# A minibinder interface on a nuclear transport factor 2 family protein

The target is a nuclear transport factor 2 family protein from the TACK group, or possibly one domain of it: MNADQKTLTEVTQTLKGMFEAYKRKDLSGVLSYWATDSDIVIIGSGEDEKAVGIGKVVEGLLRDWAQADITAIGVKNFTVSAAGVVAWFAADFTYNYKVQGKEGALPGRLTGVVEKRNGKWLWVQMHFSTPSTVQDKGQSWPKP

The starting design is a 64-residue minibinder: MIKISNFKYPGWKAVLVEIFDGDKPPIDPAKVFSKSPKDENISDEEFEKRAEKFVKKVIKEYEN

Predicted structure:
Amino acid sequence: MNADQKTLTEVTQTLKGMFEAYKRKDLSGVLSYWATDSDIVIIGSGEDEKAVGIGKVVEGLLRDWAQADITAIGVKNFTVSAAGVVAWFAADFTYNYKVQGKEGALPGRLTGVVEKRNGKWLWVQMHFSTPSTVQDKGQSWPKP
Amino acid sequence: MIKISNFKYPGWKAVLVEIFDGDKPPIDPAKVFSKSPKDENISDEEFEKRAEKFVKKVIKEYEN
């Protein structure tokens, strides 16, 4: 269900805070937003990008930061739903980045799940994807 | 029980400390000590000394 205004505000703030830490390459800052459960997960857009557990999240973050600077984050069509202490969200989402001085953009979509523990919304799941390169607009299936 | 993990990636070093309380998840948040490309260049030995102090500090704070 759509979140009430308080939950919407709180989840928006945890999303902004986590990604501001990510842009700063602030490892302890990013981890402060994540739960430590063995089954937390980040799925990125790359073929080898699934991180399960906080140790694998650290590995993924360090690889990201060694390869690029993140210059801006774009968010559109953000929606938040909640039930009890769990909230989930979806957005159109763009990473703007710089590799060796050259600027790039990675537009896609972000979904995630957060759980409220001791008054703070902690991330337990995140998934970023890009549209398929083998499906034209209007196609639900790639050609065989 | 305490799990210590070490990470090295170009320009980065990190030490992650996870503290377990029985069969519960590790405490939130995980504690990490790191060196980024923006930080002072220090030897591997100096990083290890500072990381060891960090680990001892985390353990002491948990035990209080």
């Amino acid at each position: 269900m759509n979140a009430d205004q308080k939950t919407l505000t709180e989840v928006t703030q945890t999303l902004k805070g986590m990604f501001e830490a990510y842009k700063r390459k602030d490892l302890s800052g990013v981890l402060s937003y994540w739960a430590t459960d063995s089954d937390i997960v980040i799925i990125g857009s790359g073929e080898d990008e699934k991180a399960v557990g906080i140790g694998k999240v650290v590995e993924g973050l360090l690889r990201d930061w060694a390869q690029a600077d993140i210059t801006a984050i774009g968010v559109k069509n953000f929606t938040v739903s909640a039930a009890g202490v769990v909230a989930w969200f979806a957005a159109d989402f763009t990473y703007n980045y710089k590799v060796q001085g050259k600027e790039g953009a990675l537009p896609g979509r972000l979904t995630g799940v957060v759980e409220k523990r001791n008054g703070k919304w902690l991330w337990v799941q995140m998934h970023f994807s890009t549209p398929s390169t083998v499906q034209d607009k209007g196609q639900s299936w790639p050609k065989p | 029980m305490i799990k210590i993990s070490n990470f090295k990636y170009p320009g980065w070093k990190a030490v992650l400390v996870e503290i377990f309380d029985g069969d519960k998840p590790p405490i939130d948040p995980a504690k990490v000590f790191s060196k980024s490309p923006k930080d002072e260049n220090i030897s591997d030995e100096e990083f290890e000394k500072r990381a060891e102090k960090f680990v001892k500090k985390v353990i002491k704070e948990y035990e209080n």

The site spans two helical stretches of the target, around L27 to S32 and I54 to Q67, and a loop carrying T36 and D37. Binder F7, Y9 and W12 lie along the second stretch, binder V32 meets the first, and the binder loop containing P25 to A30 runs past the target loop.

All structures here are computed, and each effect described comes from a prediction of interface quality, with nothing measured. Each variant is built on the best design so far, called the reference, which is initially the starting design.

## Strand 2 and the loop that follows

The first edit is L16V, on binder strand 2, where leucine grazes target L31, I54, G55 and V58. Predicted binding goes down against the reference. Valine keeps faint contact with L31, I54 and V58 but no longer reaches G55, so it may be too short for this largely nonpolar patch.

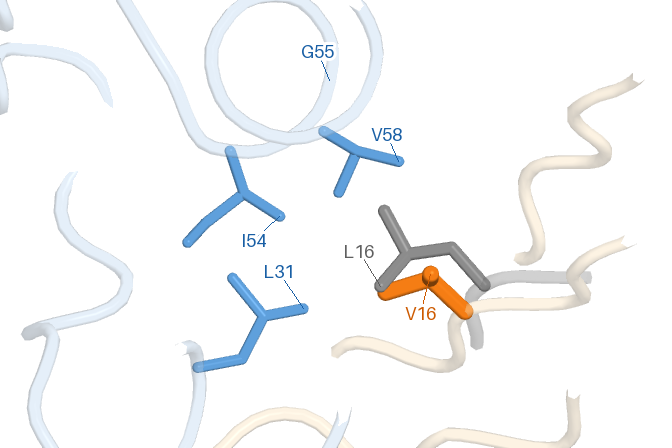
Binder edit L16V, with the old side chain in gray, the new one in orange, and target L31, I54, G55 and V58 in blue. Throughout, dashed lines are the polar contacts of just the one model drawn; the discussion ignores those that don't recur across predictions.

D28L and A30V together alter the binder loop. D28 hydrogen-bonds to target T36, including its backbone, forms a salt bridge with R117, rests on L122 and lies near the like-charged D37, while binder A30 touches target I54. With both edits, the complex is expected to form less readily. L28 has no lasting contact, and V30 sits against target T36. Losing the polar bonds is a plausible cost, though the edits cannot be separated.

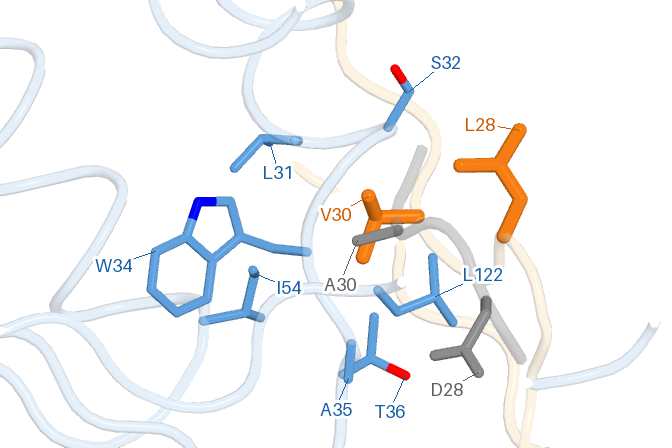
Binder edits D28L and A30V, with target residues including L31, T36, I54 and L122.

L16M and E18Y change two strand 2 neighbours, the lightly engaged leucine and a glutamate resting on target I54. This variant is predicted to be a much weaker binder than the reference. Both new side chains meet I54, and the tyrosine also reaches target T36. Crowding is possible, but the contacts alone do not explain the drop.

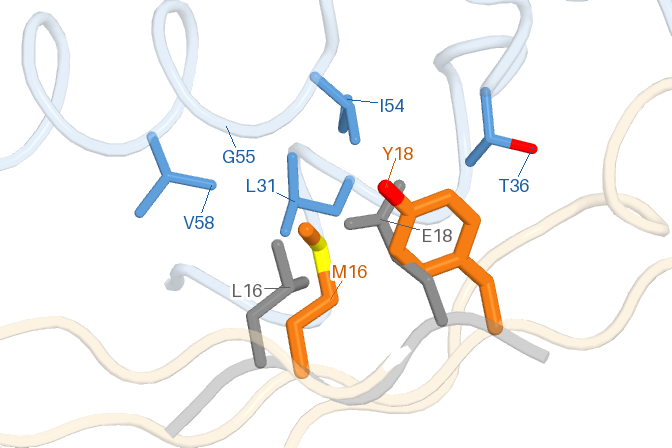
Binder edits L16M and E18Y beside target L31, T36, I54, G55 and V58.

## Strand 3 and loop position 28

S34L replaces a strand 3 serine that only brushes target L27. Its computed affinity trails that of the reference. The leucine does settle against L27, while binder Y9 gains a hydrogen bond to target Q67 and binder W12 reaches target A66. These added contacts leave the loss unexplained.

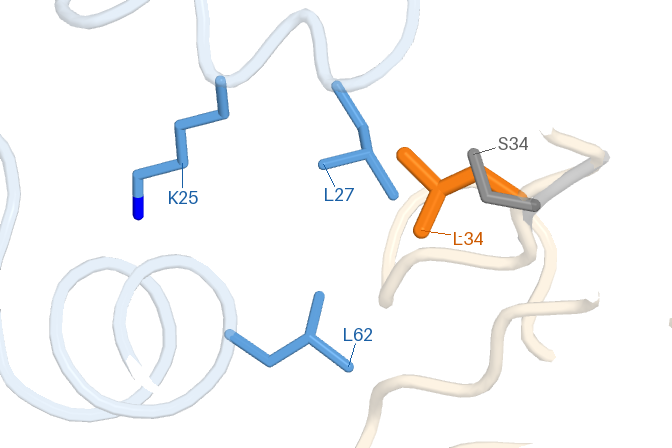
Binder edit S34L with target K25, L27 and L62.

V32L lengthens a strand 3 side chain seated against target L27, S28 and L31. Modelled recognition of the target is far poorer. The binder can no longer be placed reliably, so there are no new contacts to read. The seat may suit a compact, beta-branched residue, a shape that also favors strands.

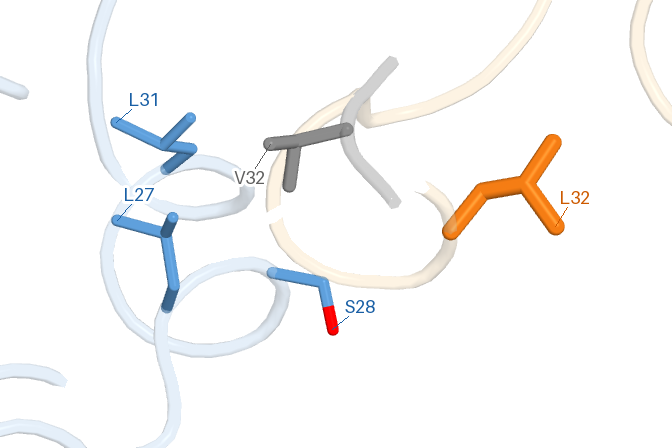
The V32L variant laid onto the reference pose, with target L27, S28 and L31.

D28K reverses the charge of the loop residue that bonds to target T36 and R117 and lies near D37. The edit is predicted to make the binder inferior to the reference. Lysine only skims T36, and binder P25 loses target D37. Any relief of repulsion from D37 apparently fails to pay for the lost hydrogen bonds and salt bridge.

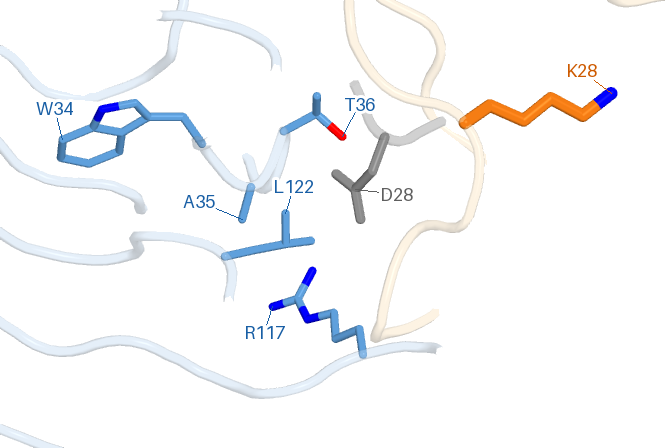
Binder edit D28K with target W34, A35, T36, R117 and L122.

D28N swaps the same aspartate, with its bonds to target T36 and R117, for a neutral amide of similar size. Predicted binding goes up, and this variant becomes the reference. N28 gives up the old bonds but hydrogen-bonds to the backbone of target W34 and rests on T36. Binder F7, W12 and A30 gain target L62, A66 and L31 respectively, while binder Y9 loses A66. Asparagine probably helps by removing the negative charge near target D37 while offering a hydrogen-bond donor at short reach, a combination that neither leucine nor lysine provides.

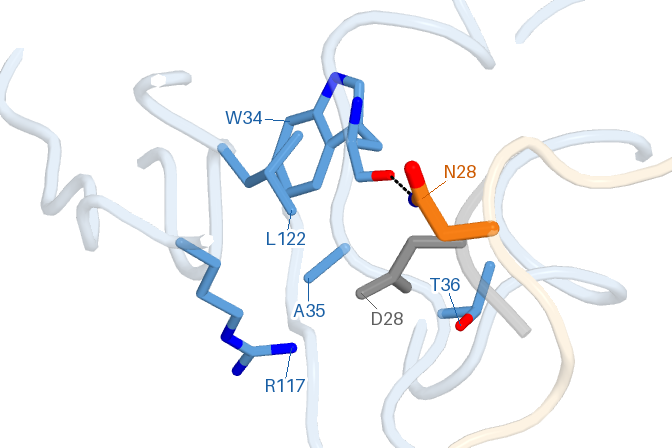
Binder edit D28N with target W34, A35, T36, R117 and L122.

V32L is now made on the N28 reference, where valine still meets target L27, S28 and L31. The complex is expected to form far less readily. Leucine keeps L27 and S28 but loses L31, and the hydrogen bonds from binder P26 to target T36 and binder N28 to target W34 disappear. This suggests that the longer side chain nudges the adjoining loop out of position.

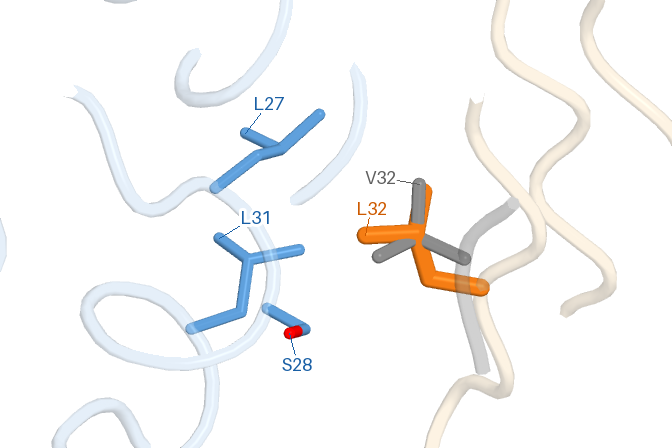
Binder edit V32L against target L27, S28 and L31.

## Strands 1 and 2 against the target helix

F7A and E18R come together. Binder F7, on strand 1, covers target G55, V58, E59 and L62, and binder E18 touches target I54. The variant is predicted to be by far the weaker binder. A7 retains only V58, while R18 keeps I54 and adds target T36, with a hydrogen bond to its backbone. Binder P26 loses its own bond to T36. Removing the ring may be costly, but the arginine could also be disturbing the loop.

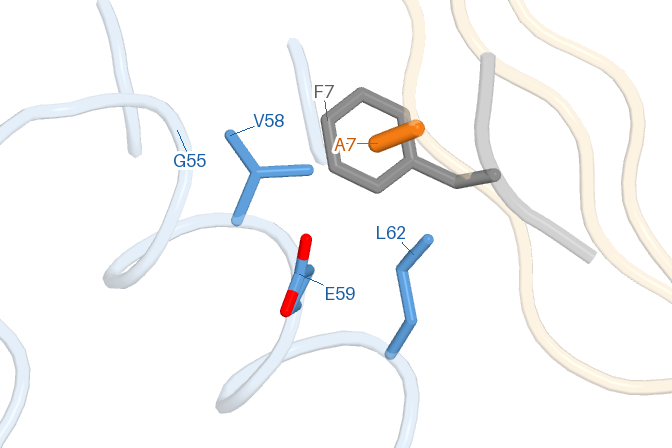
Binder edit F7A with target G55, V58, E59 and L62.

L16G removes a side chain that, in this reference, rests on target I54. Computed affinity falls far behind the reference, and no dependable binding pose emerges. Glycine offers no nonpolar surface and tends to loosen strands, so both interface and fold may suffer. The smaller loss with valine fits a need for bulk here.

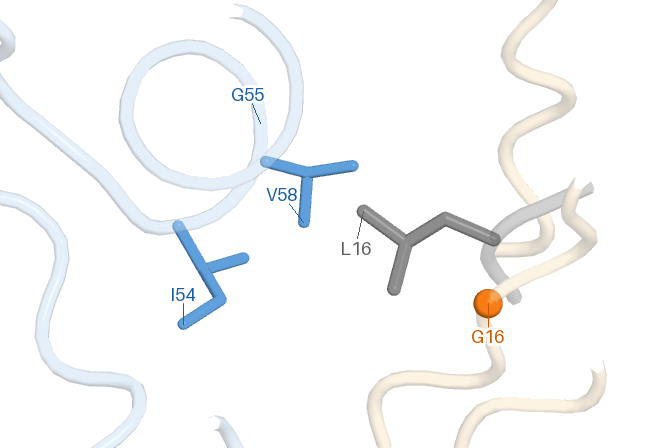
Binder edit L16G with target I54, G55 and V58.

E18D shortens the acidic side chain lying against target I54. Modelled recognition is poorer. Aspartate makes no steady contact, binder F7 loses target L62, and binder N28 trades target T36 for L122. Since the charge is unchanged, shorter reach or aspartate's lower preference for strands is a likely cause.

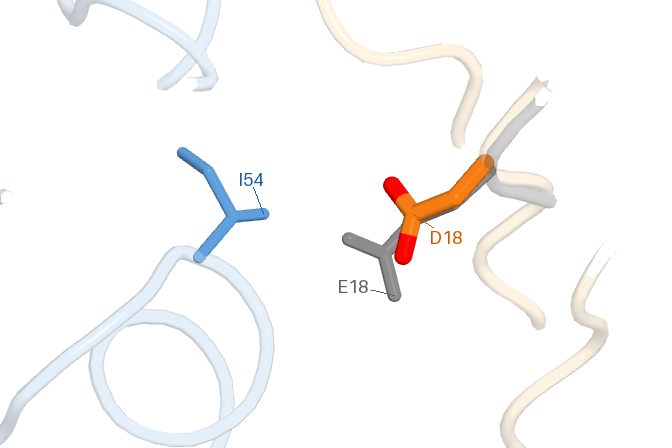
Binder edit E18D beside target I54.

## Position 10 and the surrounding sheet and loops

P10I and E18A replace a binder loop proline that grazes target A66 and the glutamate on target I54. The pair is predicted to leave the binder far inferior to the reference. I10 makes fuller contact with A66, and A18 only brushes target T36. Binder Y9 also gains A66, but binder W12 loses it and binder F7 loses target L62. Either a reshaped loop or the trimmed side chain at 18 could be responsible.

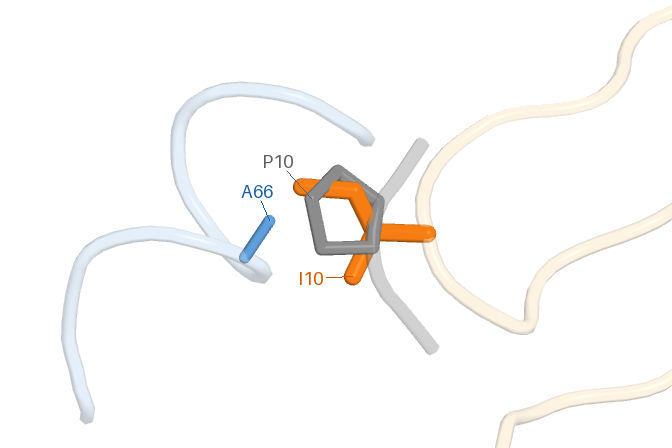
Binder edit P10I beside target A66.

P10S and F33L change that same proline near target A66 and a strand 3 phenylalanine with no steady target contact. Predicted binding rises, and both edits join N28 in the reference. S10 still only grazes A66, and L33 stays clear of the target. Binder Y9 and S34 gain target A66 and L27, while binder F7 and E18 lose target L62 and I54. The benefit seems indirect, perhaps a change in how the sheet sits, and neither edit can be credited alone.

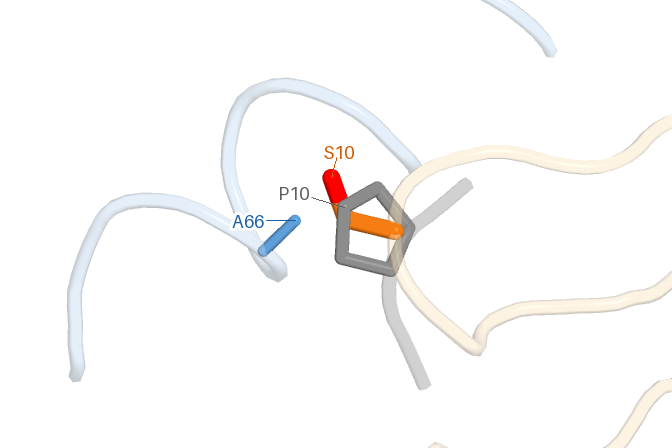
Binder edit P10S beside target A66.

F7D and Y9F alter both aromatics of strand 1. Binder F7 lies on target G55, V58 and E59, while binder Y9 lies on target L62, R63 and A66 and hydrogen-bonds to Q67. The complex is expected to form far less readily, and its pose is too uncertain to assign contacts. An acid replacing a ring near E59 is a plausible cause, though Y9F also removes a hydrogen-bonding hydroxyl.

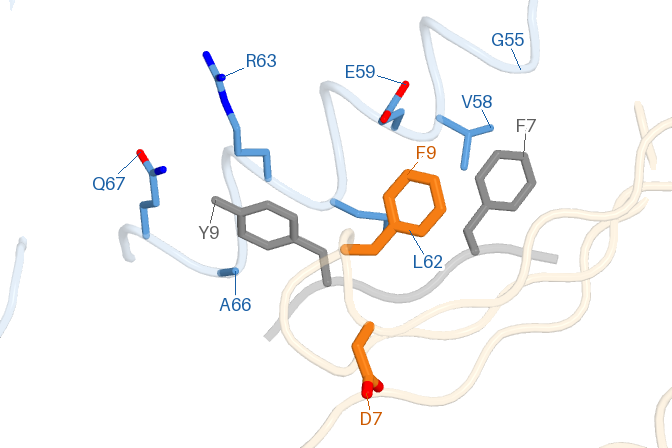
Binder edits F7D and Y9F along target G55, V58, E59, L62, R63, A66 and Q67.

L16A and N28L replace the leucine on target I54 and the asparagine that bonds to the target W34 backbone and touches T36 and L122. This variant is predicted to bind much more weakly than the reference. It has no reliable pose. The loss may combine reduced bulk at 16 with a missing polar anchor at 28, in unknown shares.

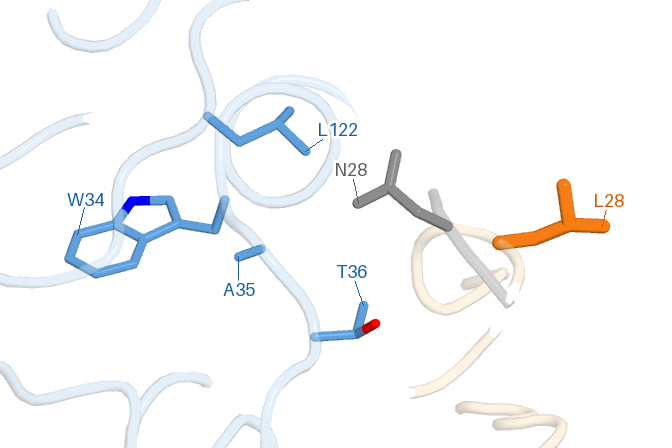
Binder edit N28L with target W34, A35, T36 and L122.

Y9E and A30T replace the tyrosine spanning target L62, R63, A66 and Q67 and the loop alanine on target L31. Computed affinity trails that of the reference. E9 meets target E59, L62 and R63 but loses A66 and the bond to Q67, while T30 only skims target L31, T36 and I54. Binder S34 loses target L27, and binder K38 comes near the like-charged target K25. Looser packing and charge repulsion may both contribute, with neither edit isolated.

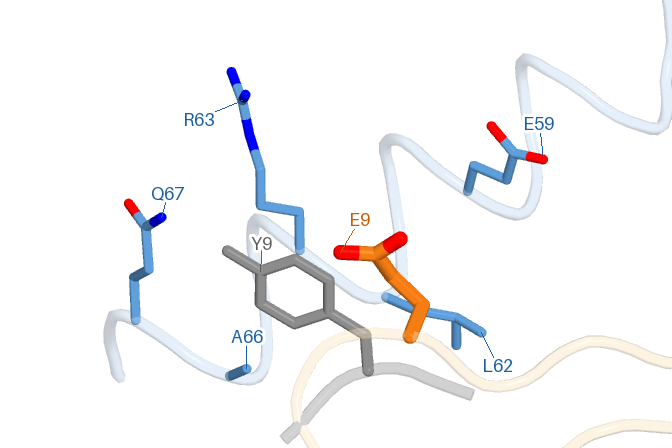
Binder edit Y9E with target E59, L62, R63, A66 and Q67.

## The interface as a whole

The best design carries P10S, D28N and F33L: MIKISNFKYSGWKAVLVEIFDGDKPPINPAKVLSKSPKDENISDEEFEKRAEKFVKKVIKEYEN

It is predicted to bind far better than the starting design, and its interface is modelled with confidence.

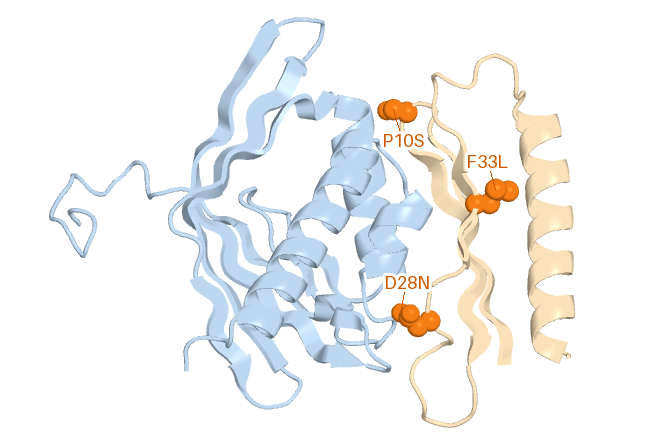
The whole final complex, with the target in pale blue, the binder in pale orange, and the side chains changed by P10S, D28N and F33L as orange spheres.

The predictions favor an aromatic face along the target helix, with binder F7 over target G55, V58 and E59, binder Y9 reaching from target L62 to Q67, and binder W12, never varied, against target K25, L62, W65 and A66. They prefer leucine at binder position 16 to smaller residues, glutamate at 18 to aspartate, and serine at 34 to leucine. Against target L27, S28 and L31, they strongly prefer valine at binder position 32 to leucine.

At the target loop, they favor a short, neutral hydrogen-bond donor at binder position 28, alongside the backbone bond from binder P26 to target T36. Binder S10 and L33 are supported only as a pair. The predictions argue against either charge at 28 and, less directly because those edits come in pairs, against leucine there, larger residues at 30, and trading the rings at 7 and 9 for small or acidic side chains.